A phenylalanine on a loop is the most distinctive residue of this site on the target, NrdI from Mycoplasma capricolum subsp. capricolum. The site also includes a glycine-rich loop and a helix bearing isoleucines and lysines.

Target sequence: MHSNVKKVTDKDVIKPVGVPFVVYFSSISNNTHRFIQKLEIENLRIPYEIEQSISVDRDYVLVTPTYSGGGEYVEGAVPKQVIKFLNNKQNRSFCRGVISSGNTNFGDTFGIAGPIISKKLNVPFLYQFELLGTQHDVSQIKQILFKFWEDGNNERK

Starting minibinder, 78 residues: QFTEPQRQVMEFLRLGKKGELHKMSGDTFIRVARYVVEMPRSELEYLLRREGFSASNADRLKEIGRSALKSYKEIPPQ

Backbone model:
């Protein structure tokens, strides 16, 4: 059986230049915030308050939780703060990849924010981790991000 | 045996259970979301049972599909 997996291929991927940089959203629970701090990588938090805005002017990887969605007024799997951030053309032009969190069950929607953003922006979905993340996840993400920037710096500079 | 939509929904369930959804392309995932929304409930129940999930998750799976497509529409392309 052939796997019909469509991924952003290496030659279509725009790899980042500069130093590793993470832009992330975290709810008031701070689960994602605490995980990002463990990476010890330069980062910028998307504001929780929808009235606030930020912009970026350098290559980054986006890290986002996934929301449960559903209900009569269907709430999307991607947090509205992330939607707002990506609706700014400059912000989305610097996105080079996405990492998502979410539990591996129906209640927490399997981390589907990742593939949604990946398809829409044509960027790789680099990694998925459970809500709180483990030290293994920290190690894996650091490895992925440092290689991603290493490759980008070698190829684009 | 299984149609392509059925196979791709089953693959989503397998990868999702393992926490490995990043191994599925975004393009395939968006097709899965559409399949799940459109597929008859009884068909989803069969696929869920086949993959070791309770068939009672069929409605929730459709909600997940709709939620994905909503967010997909809200993000502009790069």
């Amino acid at each position: 059986m052939h796997s019909n997996v469509k991924k952003v291929t290496d030659k279509d991927v725009i790899k980042p230049v500069g130093v590793p940089f993470v832009v992330y959203f975290s709810s008031i629970s701070n689960n994602t915030h605490r995980f990002i701090q463990k990476l010890e990588i330069e980062n910028l938090r998307i504001p929780y308050e929808i009235e606030q805005s930020i912009s970026v002017d350098r290559d980054y990887v986006l890290v986002t939780p996934t929301y449960s969605g559903g209900g009569e007024y269907v709430e999307g799997a991607v947090p509205k703060q992330v939607i707002k951030f990506l609706n700014n053309k400059q912000n989305r032009s610097f996105c080079r990849g996405v990492i998502s969190s979410g539990n591996t069950n129906f209640g927490d929607t399997f981390g589907i924010a990742g593939p949604i953003i990946s398809k829409k922006l044509n960027v790789p979905f680099l990694y998925q981790f459970e809500l709180l993340g483990t030290q293994h996840d920290v190690s894996q993400i650091k490895q992925i991000l440092f290689k991603f920037w290493e490759d980008g710096n070698n190829e684009r500079k | 045996q299984f149609t392509e939509p059925q196979r791709q929904v089953m693959e989503f369930l397998r990868l999702g259970k393992k926490g490995e959804l990043h191994k599925m392309s975004g393009d395939t995932f968006i097709r899965v979301a559409r399949y799940v929304v459109e597929m008859p409930r009884s068909e989803l129940e069969y696929l869920l049972r086949r993959e070791g999930f309770s068939a009672s998750n069929a409605d929730r799976l459709k909600e997940i599909g709709r939620s994905a497509l909503k967010s997909y529409k809200e993000i502009p392309p790069q």

All structures and effects described here are computed predictions, and real binding may differ. Each design modifies the current lead, which at first is the starting sequence.

Q: Binder I75, in the C-terminal tail, rests against target I83, L86 and K120, and its backbone hydrogen-bonds to K120. What does I75→W do?

A: Predicted binding is much weaker, and the change is dropped. No reliable placement emerges for the tryptophan variant, possibly because the ring is too large for the space isoleucine fills.

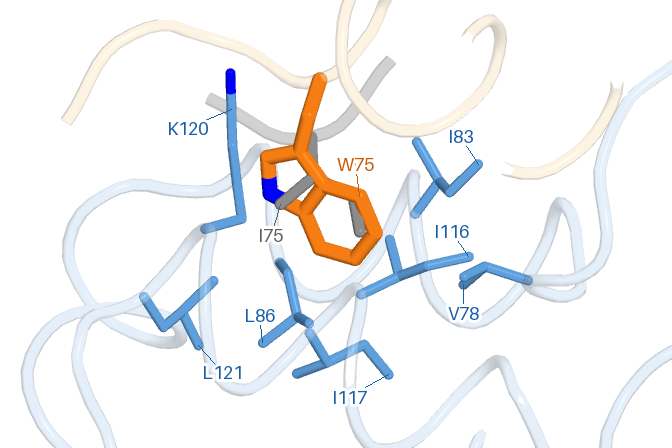
I75→W, with the old side chain in gray, the new one in orange and target residues, including I83, L86 and K120, in blue. Each close-up shows one of several predicted models, with close polar atoms joined by dashes; the text follows the consensus of the predictions, so the two can differ.

Q: E63, in binder helix 4, lies against target G70. How does E63→G fare?

A: The modelled interaction gets stronger, and this becomes the current lead. Glycine only grazes target G69, G70 and V74. Binder I64 gains contact with target F110, while binder R60 and K70 let go of target S68 and V74, respectively. Removing an acid beside the glycine-rich loop may let the helix settle better.

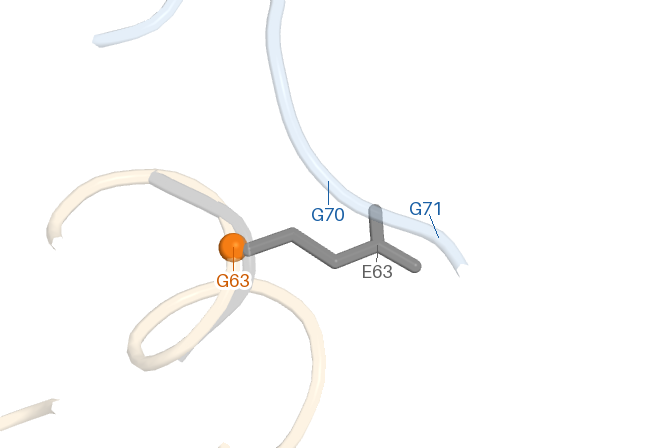
E63→G beside target G70 and G71.

Q: Binder R60, also in helix 4, leans on target F106. What follows from R60→K?

A: The change is predicted to be harmless, but brings no gain and is not kept. Lysine also reaches F106, suggesting that either long, basic side chain serves.

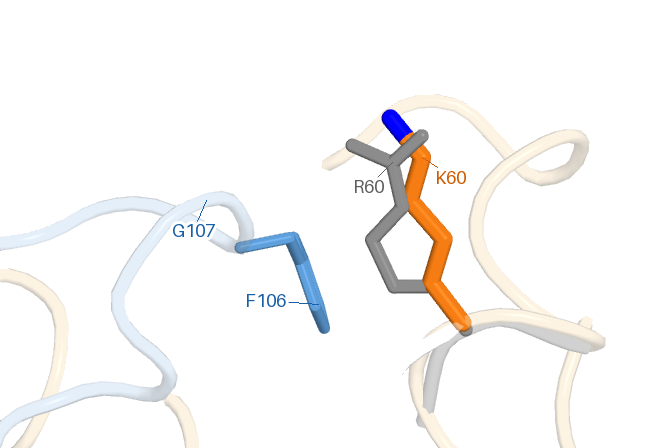
R60→K near target F106 and G107.

Q: Binder G63 skims target G69, G70 and V74. What happens with G63→R?

A: Predicted binding is about the same, so glycine stays. Arginine brushes target G69 and G71, and binder K70 regains target V74. Since a large residue is tolerated, the earlier gain probably owes more to losing glutamate than to making room.

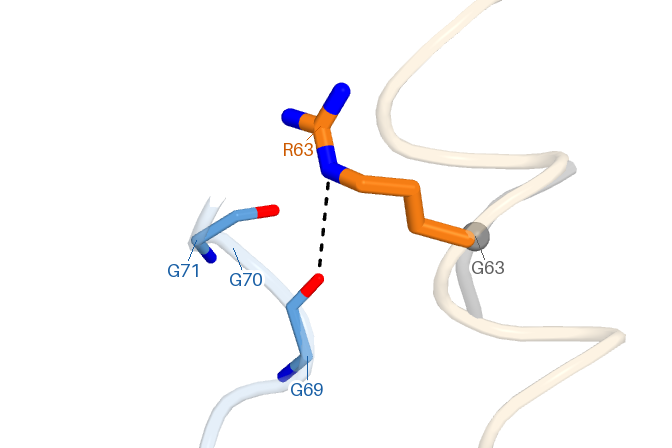
G63→R alongside target G69, G70 and G71.

Q: S67, in binder helix 4, hydrogen-bonds to the backbone of target E75 and A77. How does S67→D compare?

A: It underperforms in silico and is set aside. Aspartate bonds to target S68 and the backbone of G70 and E75, but the side-chain bond to A77 goes, and binder I64 leaves target F110. The new bonds may not repay the cost of burying a charge against this loop.

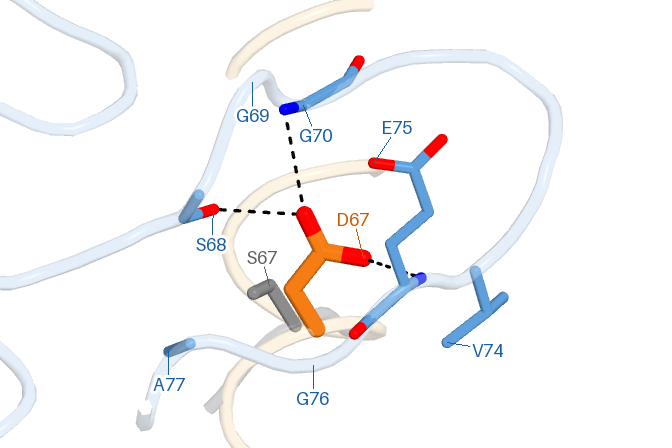
S67→D among target S68, G70, E75, G76 and A77.

Q: R31, in binder helix 2, has no lasting contact with the target. What comes of R31→P?

A: The change is predicted to be harmful and is discarded. Proline makes no steady contact either, while binder D27 and I64 lose their packing against target K119 and F110, respectively. Proline lacks the backbone NH that helices rely on, so it may distort helix 2.

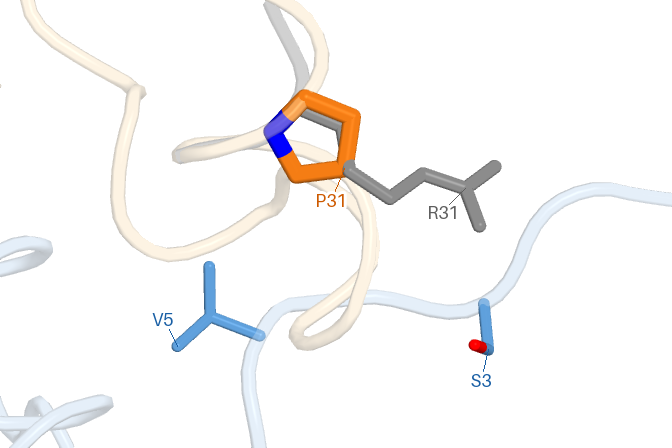
R31→P with target S3 and V5.

Q: Binder R66, in helix 4, touches target V74. What is the effect of R66→M?

A: The modelled interaction holds steady, and arginine remains. Methionine meets the same valine, so this contact probably depends on the nonpolar length of the side chain more than on charge.

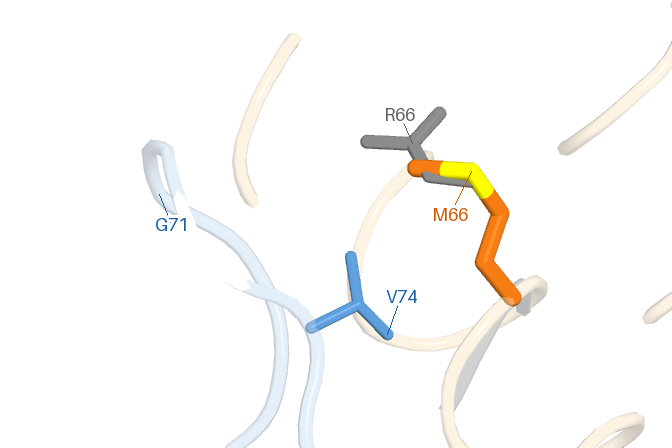
R66→M near target G71 and V74.

Q: K73, late in binder helix 4, just brushes target K120. Does K73→Q matter?

A: Predicted binding hardly moves, and the current lead stands. Glutamine is equally marginal to K120, suggesting that any repulsion between the lysines is unimportant.

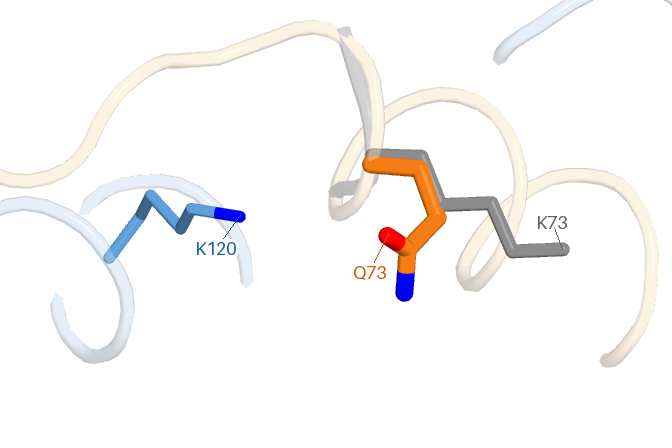
K73→Q beside target K120.

Q: Binder L61, in helix 4, sits against target F106. What does L61→W bring?

A: This design outperforms the current lead in silico and replaces it. Tryptophan lies against target G107 and F110. Target D108 gains a salt bridge with binder R60 and contact with binder I64, while binder L48, F53 and N57 leave target F106. The broad ring seems to favor a different fit to this loop, centered on F110.

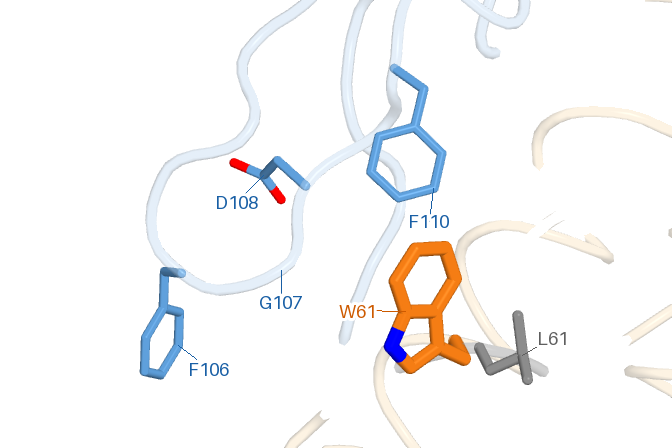
L61→W with target F106, G107, D108 and F110.

Q: A68, in binder helix 4, contacts target I116. How does A68→V turn out?

A: The modelled interaction gets weaker, so alanine stays. Valine reaches target I112 as well as I116, but binder L21 loses target F125. The branched side chain may wedge the surfaces apart, and it also suits a helix less well.

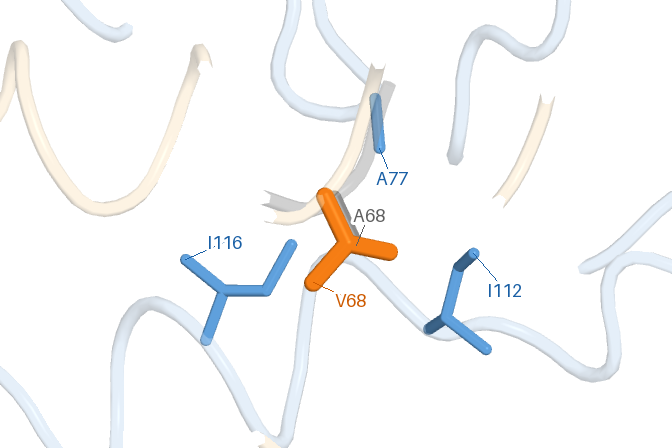
A68→V facing target A77, I112 and I116.

Q: Binder P76, in the tail, rests on target N87 and R92. What results from P76→E?

A: Predicted binding is stronger, and the change is carried forward. Glutamate still touches N87, and its backbone now hydrogen-bonds to N87 and R92. Binder R60 and I64 lose target D108, and binder Q78 loses its bond to target R92. Release from proline's rigid ring may let the tail align its backbone better.

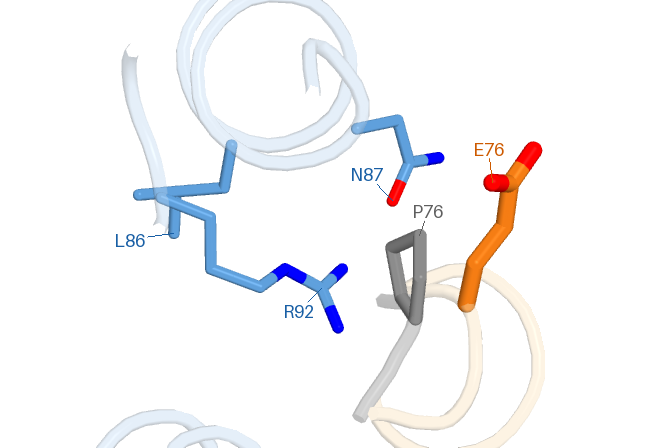
P76→E near target L86, N87 and R92.

Q: F29, in binder helix 2, covers target I112, P115 and I116. What about F29→L?

A: It underperforms badly in silico and is rejected. Leucine keeps I112 and P115 but misses I116. Binder L21 loses target I112 and F125, and binder E20 loses its bond to target Q128. The full ring probably both fills this hydrophobic patch and supports the adjacent binder loop.

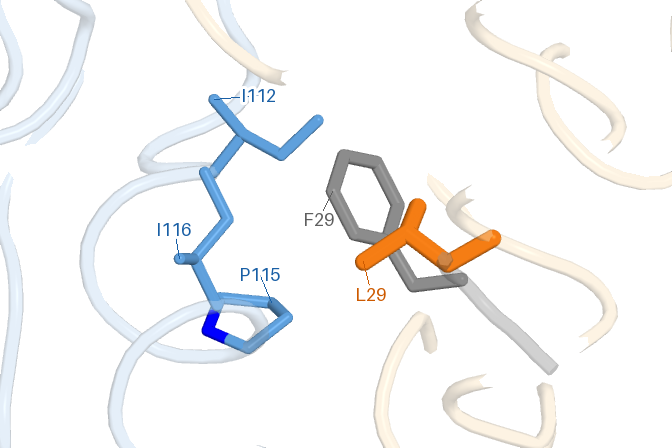
F29→L opposite target I112, P115 and I116.

Q: Binder L21, in the loop after helix 1, nestles among target F110, I112, P115 and F125, its backbone bonded to Q128. How does L21→F do?

A: The modelled interaction gets far weaker, and leucine is retained. Phenylalanine keeps only F110 and I112, binder F12 loses both of those partners, and the backbone bonds to target Q128 disappear. The larger ring likely cannot sit where leucine does.

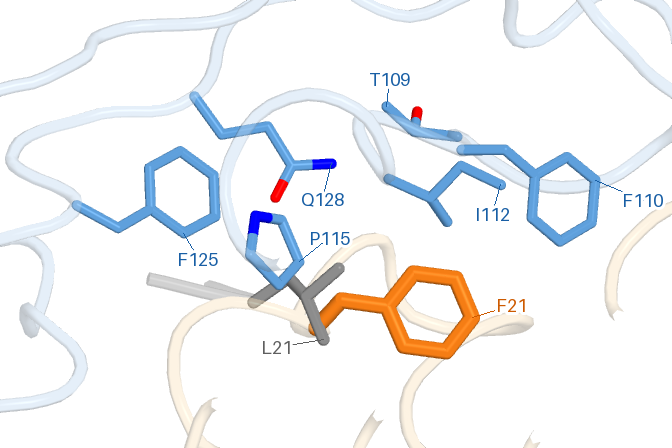
L21→F amid target F110, I112, P115, F125 and Q128.

Q: F12, in binder helix 1, meets target F110 and I112. What happens with F12→I?

A: The change is predicted to be very harmful and is not adopted. Isoleucine makes no lasting contact, binder L21 loses target I112 and P115, and binder E20 releases target Q128. The ring's reach appears to hold this cluster together.

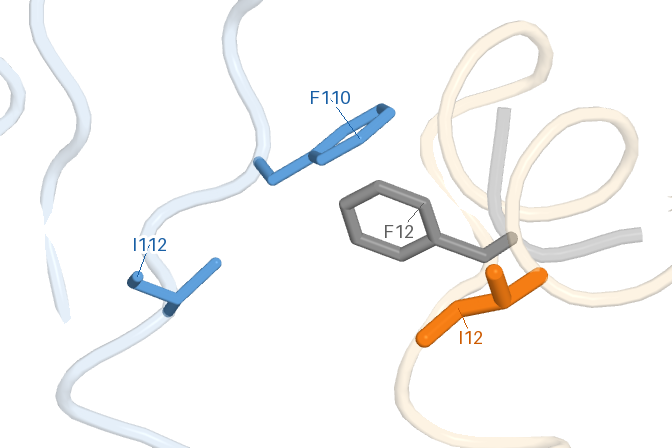
F12→I near target F110 and I112.

Q: Binder E20, a loop residue, hydrogen-bonds through its backbone to target Q128. What does E20→D do?

A: It performs on a par with the current lead in silico and is not kept. Aspartate preserves the bond, as expected for a contact made by the main chain.

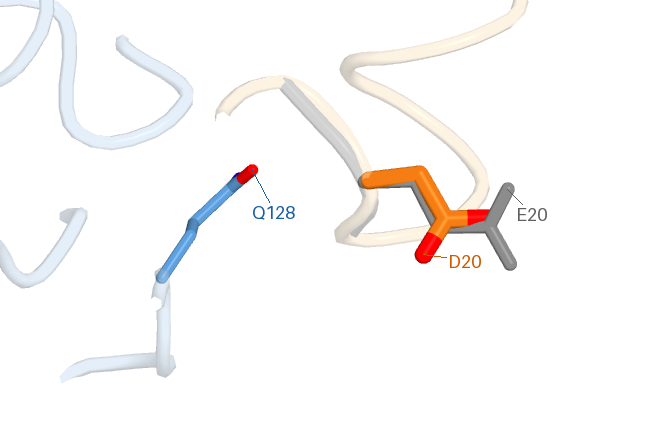
E20→D beside target Q128.

Q: K17, in binder helix 1, makes glancing contact with target F110. How does K17→F compare?

A: Predicted binding is much weaker, so lysine stays. The new ring also only grazes F110, binder E20 loses its bond to target Q128, and binder K70 gains target V74. These shifts do not readily explain so large a drop.

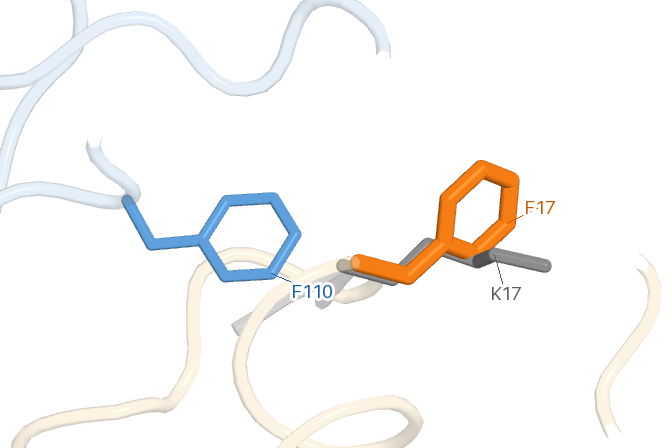
K17→F with target F110.

Q: In the current lead, binder I75 touches target I83 and K120 and keeps its backbone bond to K120. What follows from I75→Y?

A: The modelled interaction gets much weaker, and the change is dropped. As with tryptophan, the bound arrangement is uncertain, which suggests that large aromatic rings do not fit here.

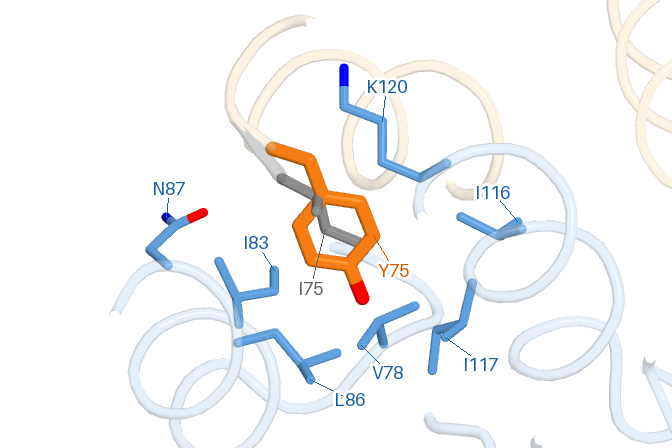
I75→Y among target I83, L86, I117 and K120.

Q: The backbone of binder P77, in the tail, hydrogen-bonds to target R92. What is the effect of P77→E?

A: Predicted binding is essentially unchanged, and proline remains. Glutamate trades that bond for a salt bridge with target K120, and binder R60 and I64 regain target D108. Salt bridges exposed to water often add little, which may apply here.

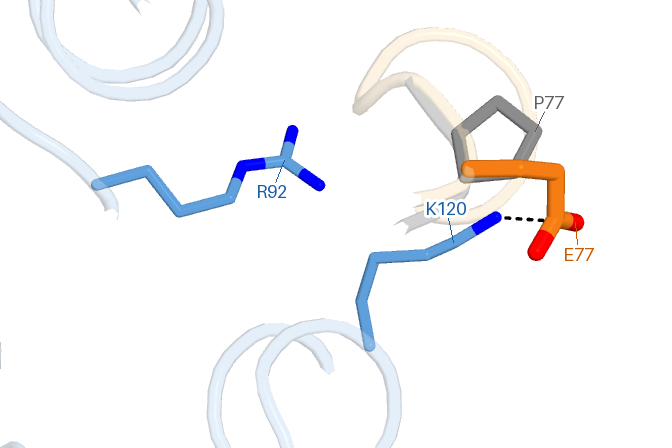
P77→E near target R92 and K120.

The best design overall carries L61→W/E63→G/P76→E, and its predicted binding is far stronger than that of the starting sequence.

Final sequence: QFTEPQRQVMEFLRLGKKGELHKMSGDTFIRVARYVVEMPRSELEYLLRREGFSASNADRWKGIGRSALKSYKEIEPQ

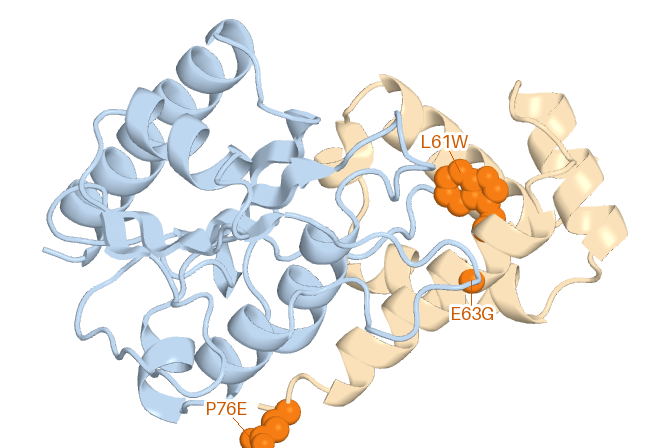
The whole final complex, with the target in pale blue, the binder in pale orange and the side chains that differ from the start as orange spheres.

The predictions favor a binder that closely fits the hydrophobic surface formed by target F110, I112, P115, I116 and F125. On the binder, that means aromatic rings at F12, F29 and W61, leucine at 21 and a small alanine at 68. In the tail, they favor isoleucine at 75, against target I83 and K120, and glutamate over proline at 76. The favored polar contacts largely involve backbone: binder S67 and S71 bond to the main chain of the target's E75–V78 loop, while the binder's own main chain meets target Q128, N87 and R92.

Binder positions 20, 60, 66, 73 and 77 tolerate the replacements tried, and 63 does better in silico with glycine or arginine than with glutamate. The predictions argue against larger side chains at 21, 68 and 75, smaller aliphatic ones at 12 and 29, aspartate at 67, proline at 31 and phenylalanine at 17.